Engineer: The target is Protein yippee-like: MGMKHKVYMDPKAVYSCSHCETHFTVQSELVSKNFTGRHGAAYLFHTVANVYDGKPCERTMLTGDHIVCDLYCMGCMHIVGWKYIKAFTKTEKYKENKSILEISILNRPRK
The starting binder is a nanobody, numbered sequentially along its chain: EVQLVESGGGLVQPGGSLRLSCAASGRTFSIFRMGWFRQAPGQEREFVALIEWSDGSTDYSDSAKGRFTISRDNAKNTVYLQMNSLKPEDTGVYFCAAGTLAPKSRAYWGQGTQVTVSS

Predicted starting complex, target first:
Amino acid sequence: MGMKHKVYMDPKAVYSCSHCETHFTVQSELVSKNFTGRHGAAYLFHTVANVYDGKPCERTMLTGDHIVCDLYCMGCMHIVGWKYIKAFTKTEKYKENKSILEISILNRPRK
Amino acid sequence: EVQLVESGGGLVQPGGSLRLSCAASGRTFSIFRMGWFRQAPGQEREFVALIEWSDGSTDYSDSAKGRFTISRDNAKNTVYLQMNSLKPEDTGVYFCAAGTLAPKSRAYWGQGTQVTVSS
Repeated sequence: MGMKHKVYMDPKAVYSCSHCETHFTVQSELVSKNFTGRHGAAYLFHTVANVYDGKPCERTMLTGDHIVCDLYCMGCMHIVGWKYIKAFTKTEKYKENKSILEISILNRPRK
Repeated sequence: EVQLVESGGGLVQPGGSLRLSCAASGRTFSIFRMGWFRQAPGQEREFVALIEWSDGSTDYSDSAKGRFTISRDNAKNTVYLQMNSLKPEDTGVYFCAAGTLAPKSRAYWGQGTQVTVSS
């Protein structure tokens, strides 16, 4: 399970910024594809790199209240998603410290 | 293309103040956001402050809040970082960055200006 470095890692396994191609995360970090962002489908990931966090703010969602911060691409400074800081509903706490990337701004891995 | 030139760095005692400037030139029409980042030796570059070009709204890292203020002068395409109550941990090279709306473009970066907080 933690032996993924023994397997050849295809560079095409990377999710990157569709605007500037900055690399954000890899397929093995994907938690769920069952999210919706501001502009369509969104994916939840364990960790995302090469972004910086905006100001935390409270956001009311269908699943309850959350504290989130916007994520900005370090390569082009565009907003690319958000990070869950706190979930106030117990069943939603699995989201805490995980990040959403919006599909409309991603280059997804091919195959 | 956009060129960014930082200035205003220097040596200052703890508790002192500095004002950094970043002048943008070239094809500045498409700039939508500017910001300041810093890098200490052996560390990754970290976010300090940003300002939205359209409405002037700002955001700060936790370490900058309450001590630093980003501002802009649209007539000169210049942003400023007023740094007050400086601490030794603020030491590093400060970089200005500009995001543009041009497709397939990366942010533009200045060469950096050194800030040293030391007695």

Analyst: All structures here, and all verdicts on whether a mutation strengthens, weakens or maintains binding, come from computation rather than measurement.

Engineer: What does S105G do in the binder's CDR3?

Analyst: Ser105 starts out hydrogen-bonded to target His19. The predicted effect is positive, and this variant becomes the incumbent. Gly105 bonds to His19 through its backbone, as does binder Pro103, while binder Lys104 settles against the same histidine. Removing the side chain probably lets the loop fit more closely.

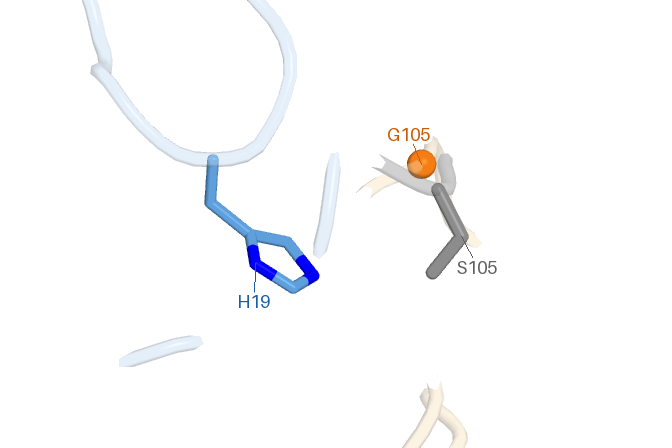
S105G beside target His19, with the old side chain gray, the new one orange and target residues blue. Here and below, any dashes link polar atoms that lie close in one sampled model; the text counts only contacts that most of the models share.

Engineer: What about D59W in CDR2 with A102R in CDR3?

Analyst: Asp59 lies against target Gly54 and Lys55, bonding to the latter's backbone, and Ala102's backbone bonds to target His19. Predicted binding is stronger, so both mutations carry forward. Trp59 covers the same residues without the hydrogen bond, Arg102 only grazes His19, and binder Pro103 and Gly105 give up some bonding to it. The broad indole ring may pack well enough to compensate, but neither mutation is tested alone.

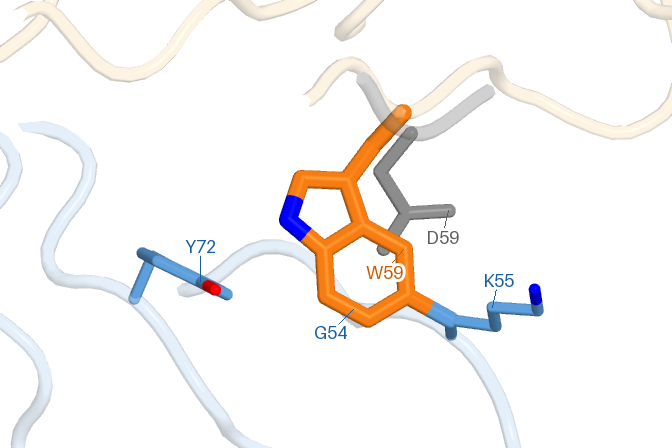
D59W with target Gly54, Lys55 and Tyr72.

Engineer: How do R33S and G35A fare in CDR1?

Analyst: Arg33 rests on target Tyr72 and Met77 and bonds to Met77's backbone, while Gly35 just brushes that methionine. The predicted loss is large, and the incumbent stays. No reliable binding arrangement emerges. Serine probably cannot replace arginine's reach, although the added methyl at 35 could also matter.

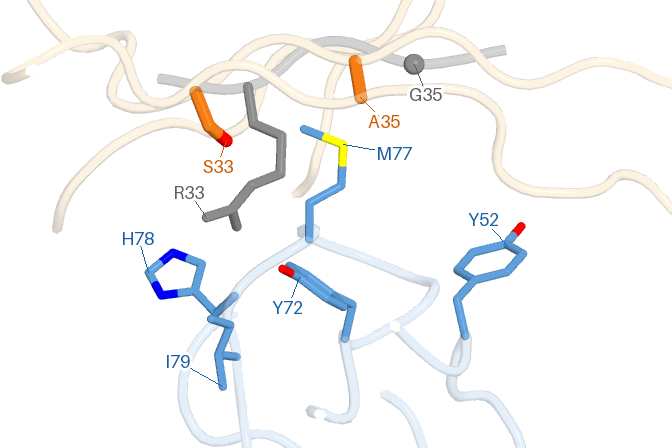
R33S and G35A with target Tyr52, Tyr72, Met77, His78 and Ile79.

Engineer: And F29S, in the same loop?

Analyst: Phe29 has no lasting contact with the target. Predicted binding is essentially unchanged, and the mutation is not kept. Ser29 also stays off the interface, which probably explains the indifference, though binder Arg45 picks up contact with target Met74.

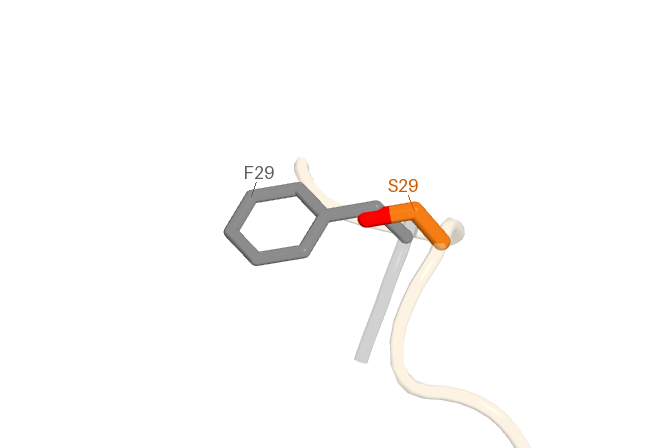
F29S, with no target residue near enough to draw.

Engineer: What happens with F32M in CDR1?

Analyst: Phe32 sits against target Met77 and His78. The predicted effect is about neutral, so phenylalanine stays. Met32 retains only the His78 contact. Binder Thr100 gains a backbone bond to that histidine, while binder Arg106 stops packing against target Cys20. Another sizeable nonpolar side chain seems an adequate substitute.

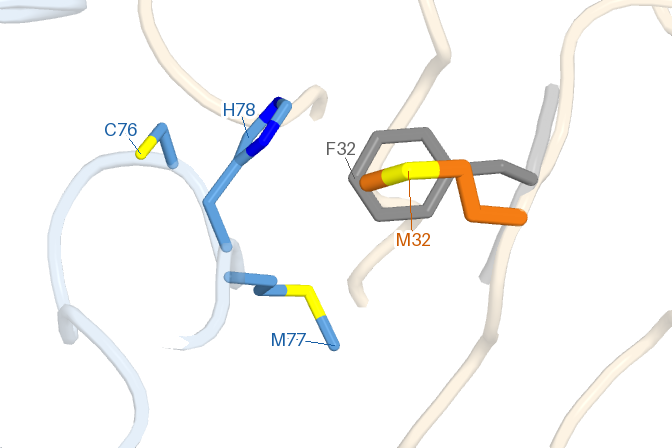
F32M with target Cys76, Met77 and His78.

Engineer: Suppose R33Q is paired with P103I.

Analyst: Arg33 spans target Tyr72 and Met77, whereas Pro103 now scarcely reaches target His19. Predicted binding is much weaker, and the pair is dropped. The binder cannot be placed with confidence. Glutamine lacks arginine's length and charge, making it a plausible cause, but the proline replacement could also disturb CDR3.

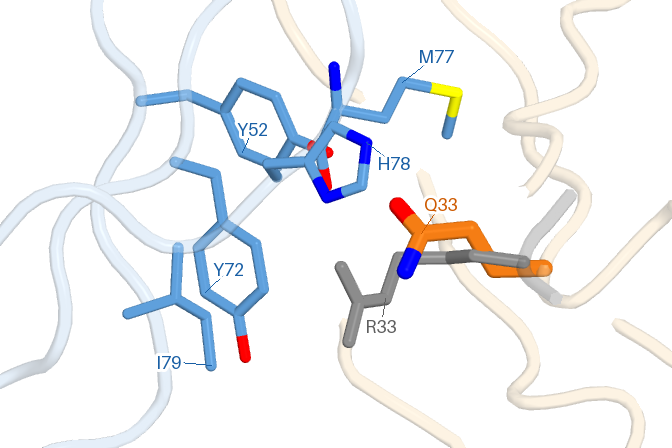
R33Q laid onto the earlier design's pose, with target Tyr52, Tyr72, Met77, His78 and Ile79.

Engineer: What comes of F32D?

Analyst: This replaces the ring lying on target Met77 and His78. The predicted effect is strongly negative, leaving the incumbent in place. There is no dependable pose to inspect, but a short, charged side chain would be costly to strip of water and would cover the methionine poorly.

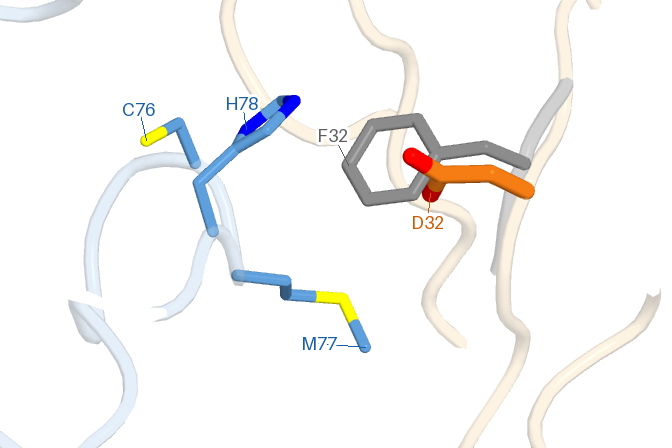
F32D with target Cys76, Met77 and His78.

Engineer: How about K104S in CDR3?

Analyst: Lys104 bonds to the backbone of target Ser18 and leans on target His19. The result is a predicted loss, so lysine remains. Ser104 bonds to target His78 instead, and binder Gly105 loses its backbone pairing with His19. The longer side chain may help hold this stretch of CDR3 against the target loop.

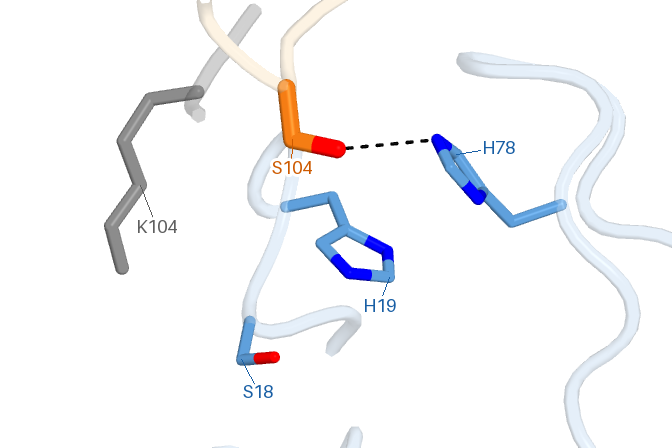
K104S with target Ser18, His19 and His78.

Engineer: What does L50P do in CDR2?

Analyst: Leu50 contacts target Tyr72. This brings a predicted gain and becomes the incumbent. Pro50 lies against target Tyr52 instead, and binder Arg33 adds a hydrogen bond to that tyrosine. Binder Arg45 meets target Met74, and the backbone of binder Thr58 bonds to target Lys55. The compact proline ring may let its neighbours seat better on the target's strands.

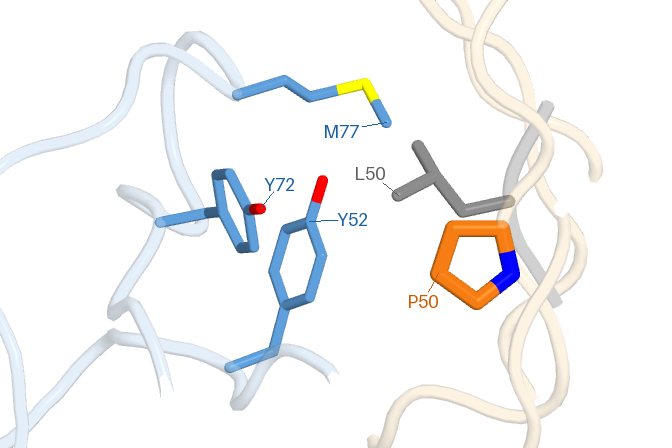
L50P with target Tyr52, Tyr72 and Met77.

Engineer: And R33G together with G105R?

Analyst: Arg33 now engages target Tyr52, Tyr72 and Met77, and Gly105 pairs backbones with target His19. Predicted binding is weaker, and neither is adopted. Gly33 makes no persistent contact, and binder Pro50 leaves Tyr52. Arg105 keeps and adds to the backbone bonding with His19, while binder Thr100 bonds to target His78. That pattern points toward the missing Arg33, without isolating it.

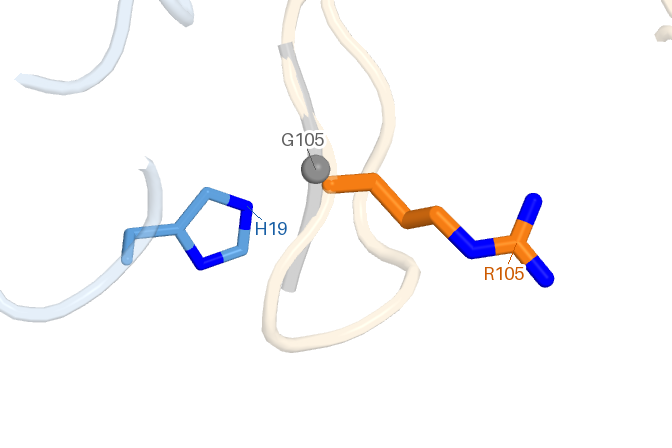
G105R with target His19.

Engineer: Where does F32E lead?

Analyst: Phe32 still covers target Met77 and His78. The predicted effect is negative, so the incumbent holds. Glu32 finds no stable partner. Binder Ala97 gains contact with Met77, but the bonds from binder Arg33 to target Tyr52 and binder Thr58 to target Lys55 disappear. As with aspartate, a carboxylate seems ill suited to this patch.

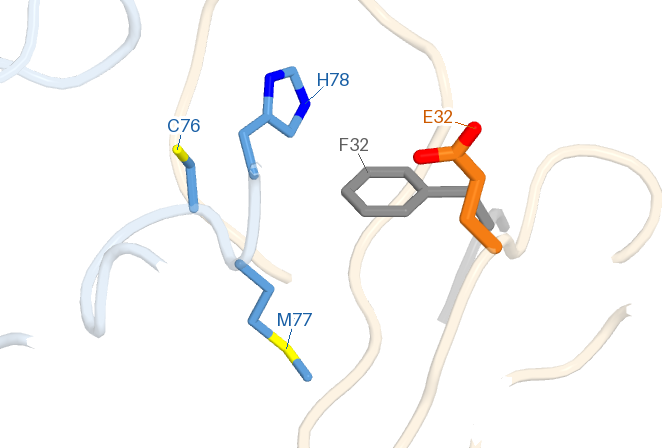
F32E with target Cys76, Met77 and His78.

Engineer: What is the result of K104Q?

Analyst: Lys104 reaches target Ser18 and His19. There is no appreciable predicted change, and lysine is retained. Gln104 reproduces both the bond to Ser18's backbone and the packing on His19, although binder Thr58 loses its bond to target Lys55. Set beside serine, this suggests that reach and a hydrogen-bond donor matter more than charge.

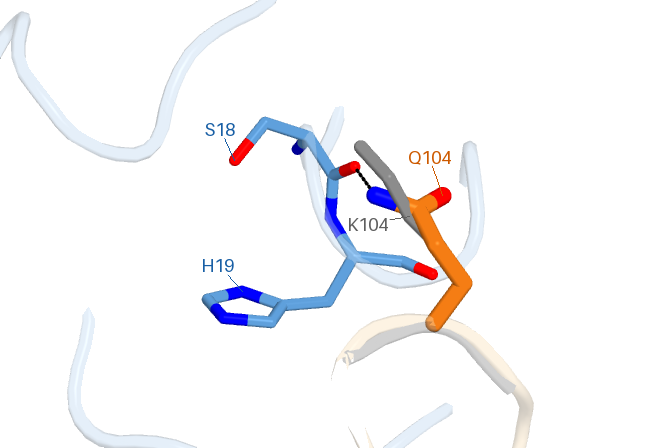
K104Q with target Ser18 and His19.

Engineer: How does F32Y compare?

Analyst: It adds a hydroxyl to the ring touching target Met77 and His78. Predicted binding is weaker, and the variant is set aside. Tyr32 bonds to the backbones of target Cys76, Met77 and His78, and both bonds to and packs against His78's side chain. However, it no longer packs against Met77, and binder Arg33 and Thr58 lose their bonds to target Tyr52 and Lys55. Satisfying the hydroxyl may compromise the wider fit.

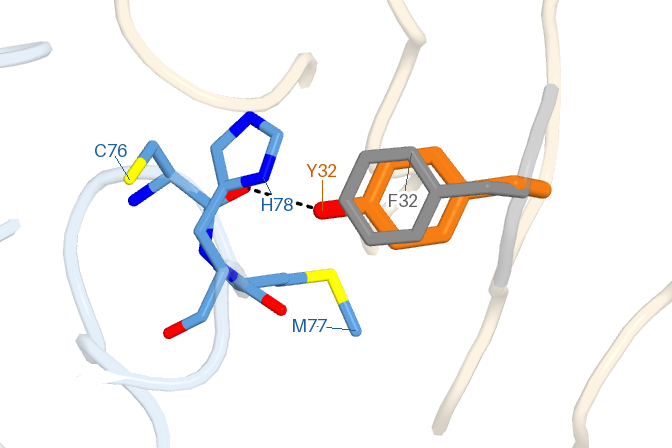
F32Y with target Cys76, Met77 and His78.

Engineer: What if F32M comes with G105Y?

Analyst: Phe32 meets target Met77 and His78, and Gly105 bonds to target His19's backbone. Together they give a predicted loss and are discarded. Met32 keeps both partners, but Tyr105 merely skims target His19, Cys20 and Cys76. Binder Thr100 gains a bond to His78, while those to target Tyr52 and Lys55 go. Since F32M alone is neutral in an earlier incumbent, tyrosine's loss of the backbone pairing is the likelier cause.

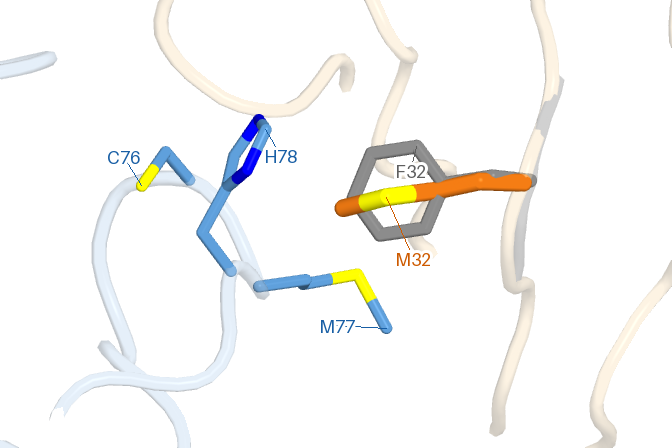
F32M beside target Cys76, Met77 and His78.

Engineer: What follows from R106Y and A107G in CDR3?

Analyst: Arg106 bonds to target Thr22 and lies on target Gly75. Ala107 pairs backbones with Gly75 and nestles against target Cys76 and Met77. Predicted binding is far weaker, so the incumbent stands. The binder shifts, leaving Tyr106 only glancing contact with target His19 and Cys76, and Gly107 with target Gly2, Gly75 and Cys76. Bonds to target Ser18, Tyr52 and Lys55 also vanish. The original pair probably anchors CDR3, though their contributions cannot be separated.

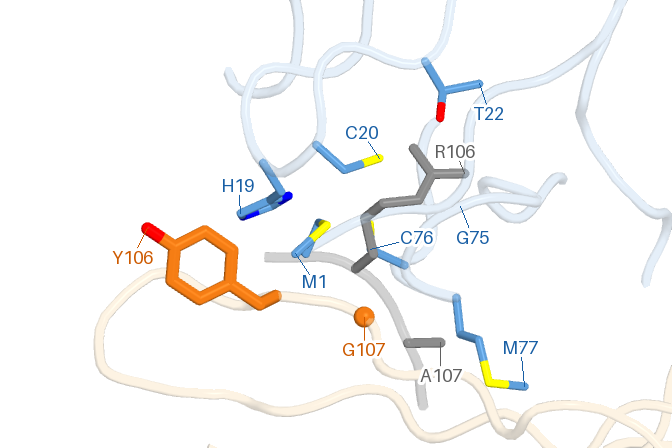
R106Y and A107G with target residues including His19, Thr22, Gly75, Cys76 and Met77.

Engineer: What about P50L with W59D, restoring both starting residues?

Analyst: Pro50 touches target Tyr52. Trp59 now spreads over target Gly54, Lys55 and Tyr72 and bonds to target Asp53's backbone. A large predicted loss follows, so proline and tryptophan stay. Leu50 contacts both tyrosines, and Asp59 lies on Gly54 and Lys55, bonding to Lys55's backbone and Tyr72. Yet binder Arg33 loses its Tyr52 bond and binder Arg45 leaves target Met74. Local contacts alone hardly explain the size of the loss, but proline and tryptophan may seat the whole face better.

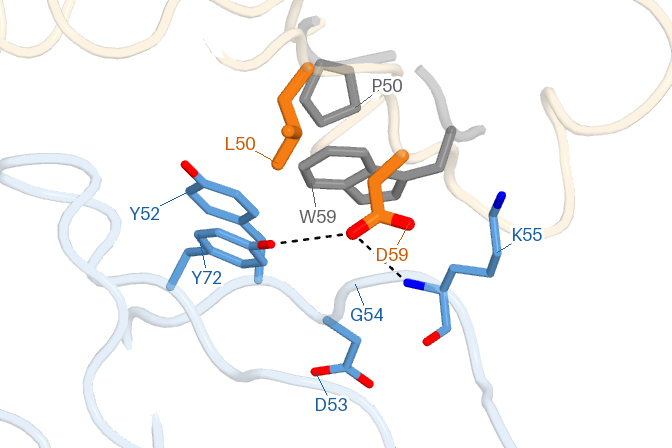
P50L and W59D with target Tyr52, Asp53, Gly54, Lys55 and Tyr72.

Engineer: And F32M combined with A107T?

Analyst: Phe32 rests on target Met77 and His78, and Ala107 engages target Gly75, Cys76 and Met77. Predicted binding is about level, and the incumbent is unchanged. The binder moves, with Met32 disengaged and Thr107 lying on Cys76, bonding to its backbone and to His78. Binder Phe37 trades target Tyr52 for Gly75, and binder Phe47 gains target Met74 and Met77. These contacts may offset binder Arg33's lost Tyr52 bond and binder Arg45's departure from Met74.

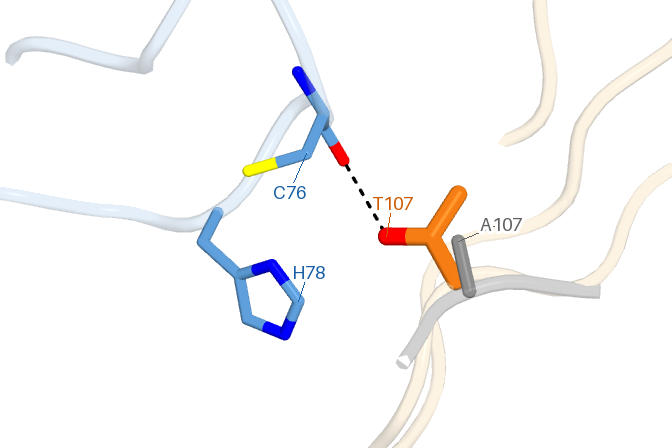
A107T with target Cys76 and His78, the old binder laid onto the new pose.

Engineer: What does A107W do?

Analyst: Ala107 tucks its methyl against target Cys76 and Met77 while its backbone bonds to target Gly75. The predicted effect is sharply negative, and alanine is kept. No trustworthy pose is found. An indole is probably too bulky where the backbones approach so closely.

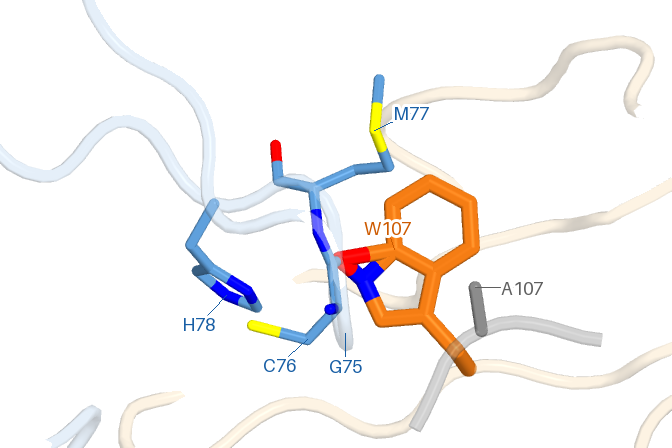
A107W with target Gly75, Cys76, Met77 and His78.

Engineer: Which design comes out best overall?

Analyst: The incumbent carrying L50P, D59W, A102R and S105G. Its predicted binding is much stronger than the starting design's, and its interface is modelled with confidence. Its sequence is: EVQLVESGGGLVQPGGSLRLSCAASGRTFSIFRMGWFRQAPGQEREFVAPIEWSDGSTWYSDSAKGRFTISRDNAKNTVYLQMNSLKPEDTGVYFCAAGTLRPKGRAYWGQGTQVTVSS

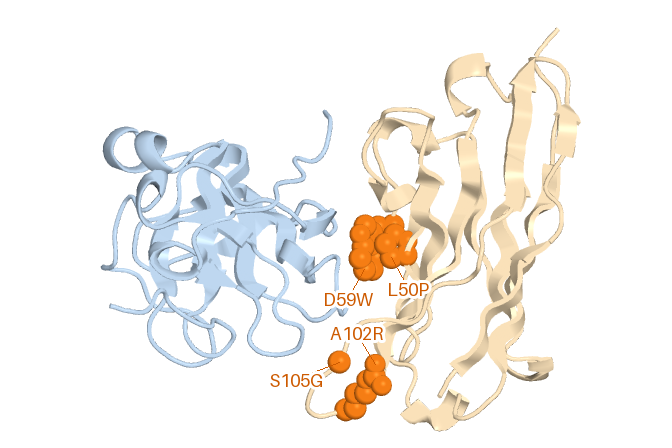
The whole final complex, with the target pale blue, the binder pale orange and side chains that differ from the start as orange spheres.

Engineer: So what does this target want from a binder?

Analyst: Around target Tyr52, Tyr72 and the neighbouring Gly54 and Lys55, the predictions favor compact Pro50 together with broad, aromatic Trp59. Binder Arg33 links both tyrosines to target Met77, and every variant replacing it shows a predicted loss, though always alongside another mutation. The binder's framework contributes too, with Phe37 and Phe47 on target Tyr52 and Arg45 on target Met74.

Along target Gly75 to His78, they favor a nonpolar side chain at binder position 32, phenylalanine or methionine, and a small one at 107, where alanine fits and threonine is tolerated with Met32 in a shifted pose. Near target Ser18, His19 and Thr22, they favor a long hydrogen-bond donor at 104, glycine at 105 for close backbone pairing, and probably the retention of Arg106.

The predictions argue against acids or tyrosine at 32, serine at 104, tryptophan at 107, and the pairing of Tyr106 with Gly107. Extra hydrogen bonds at one position appear to be a poor trade when the rest of the interface loosens to make them.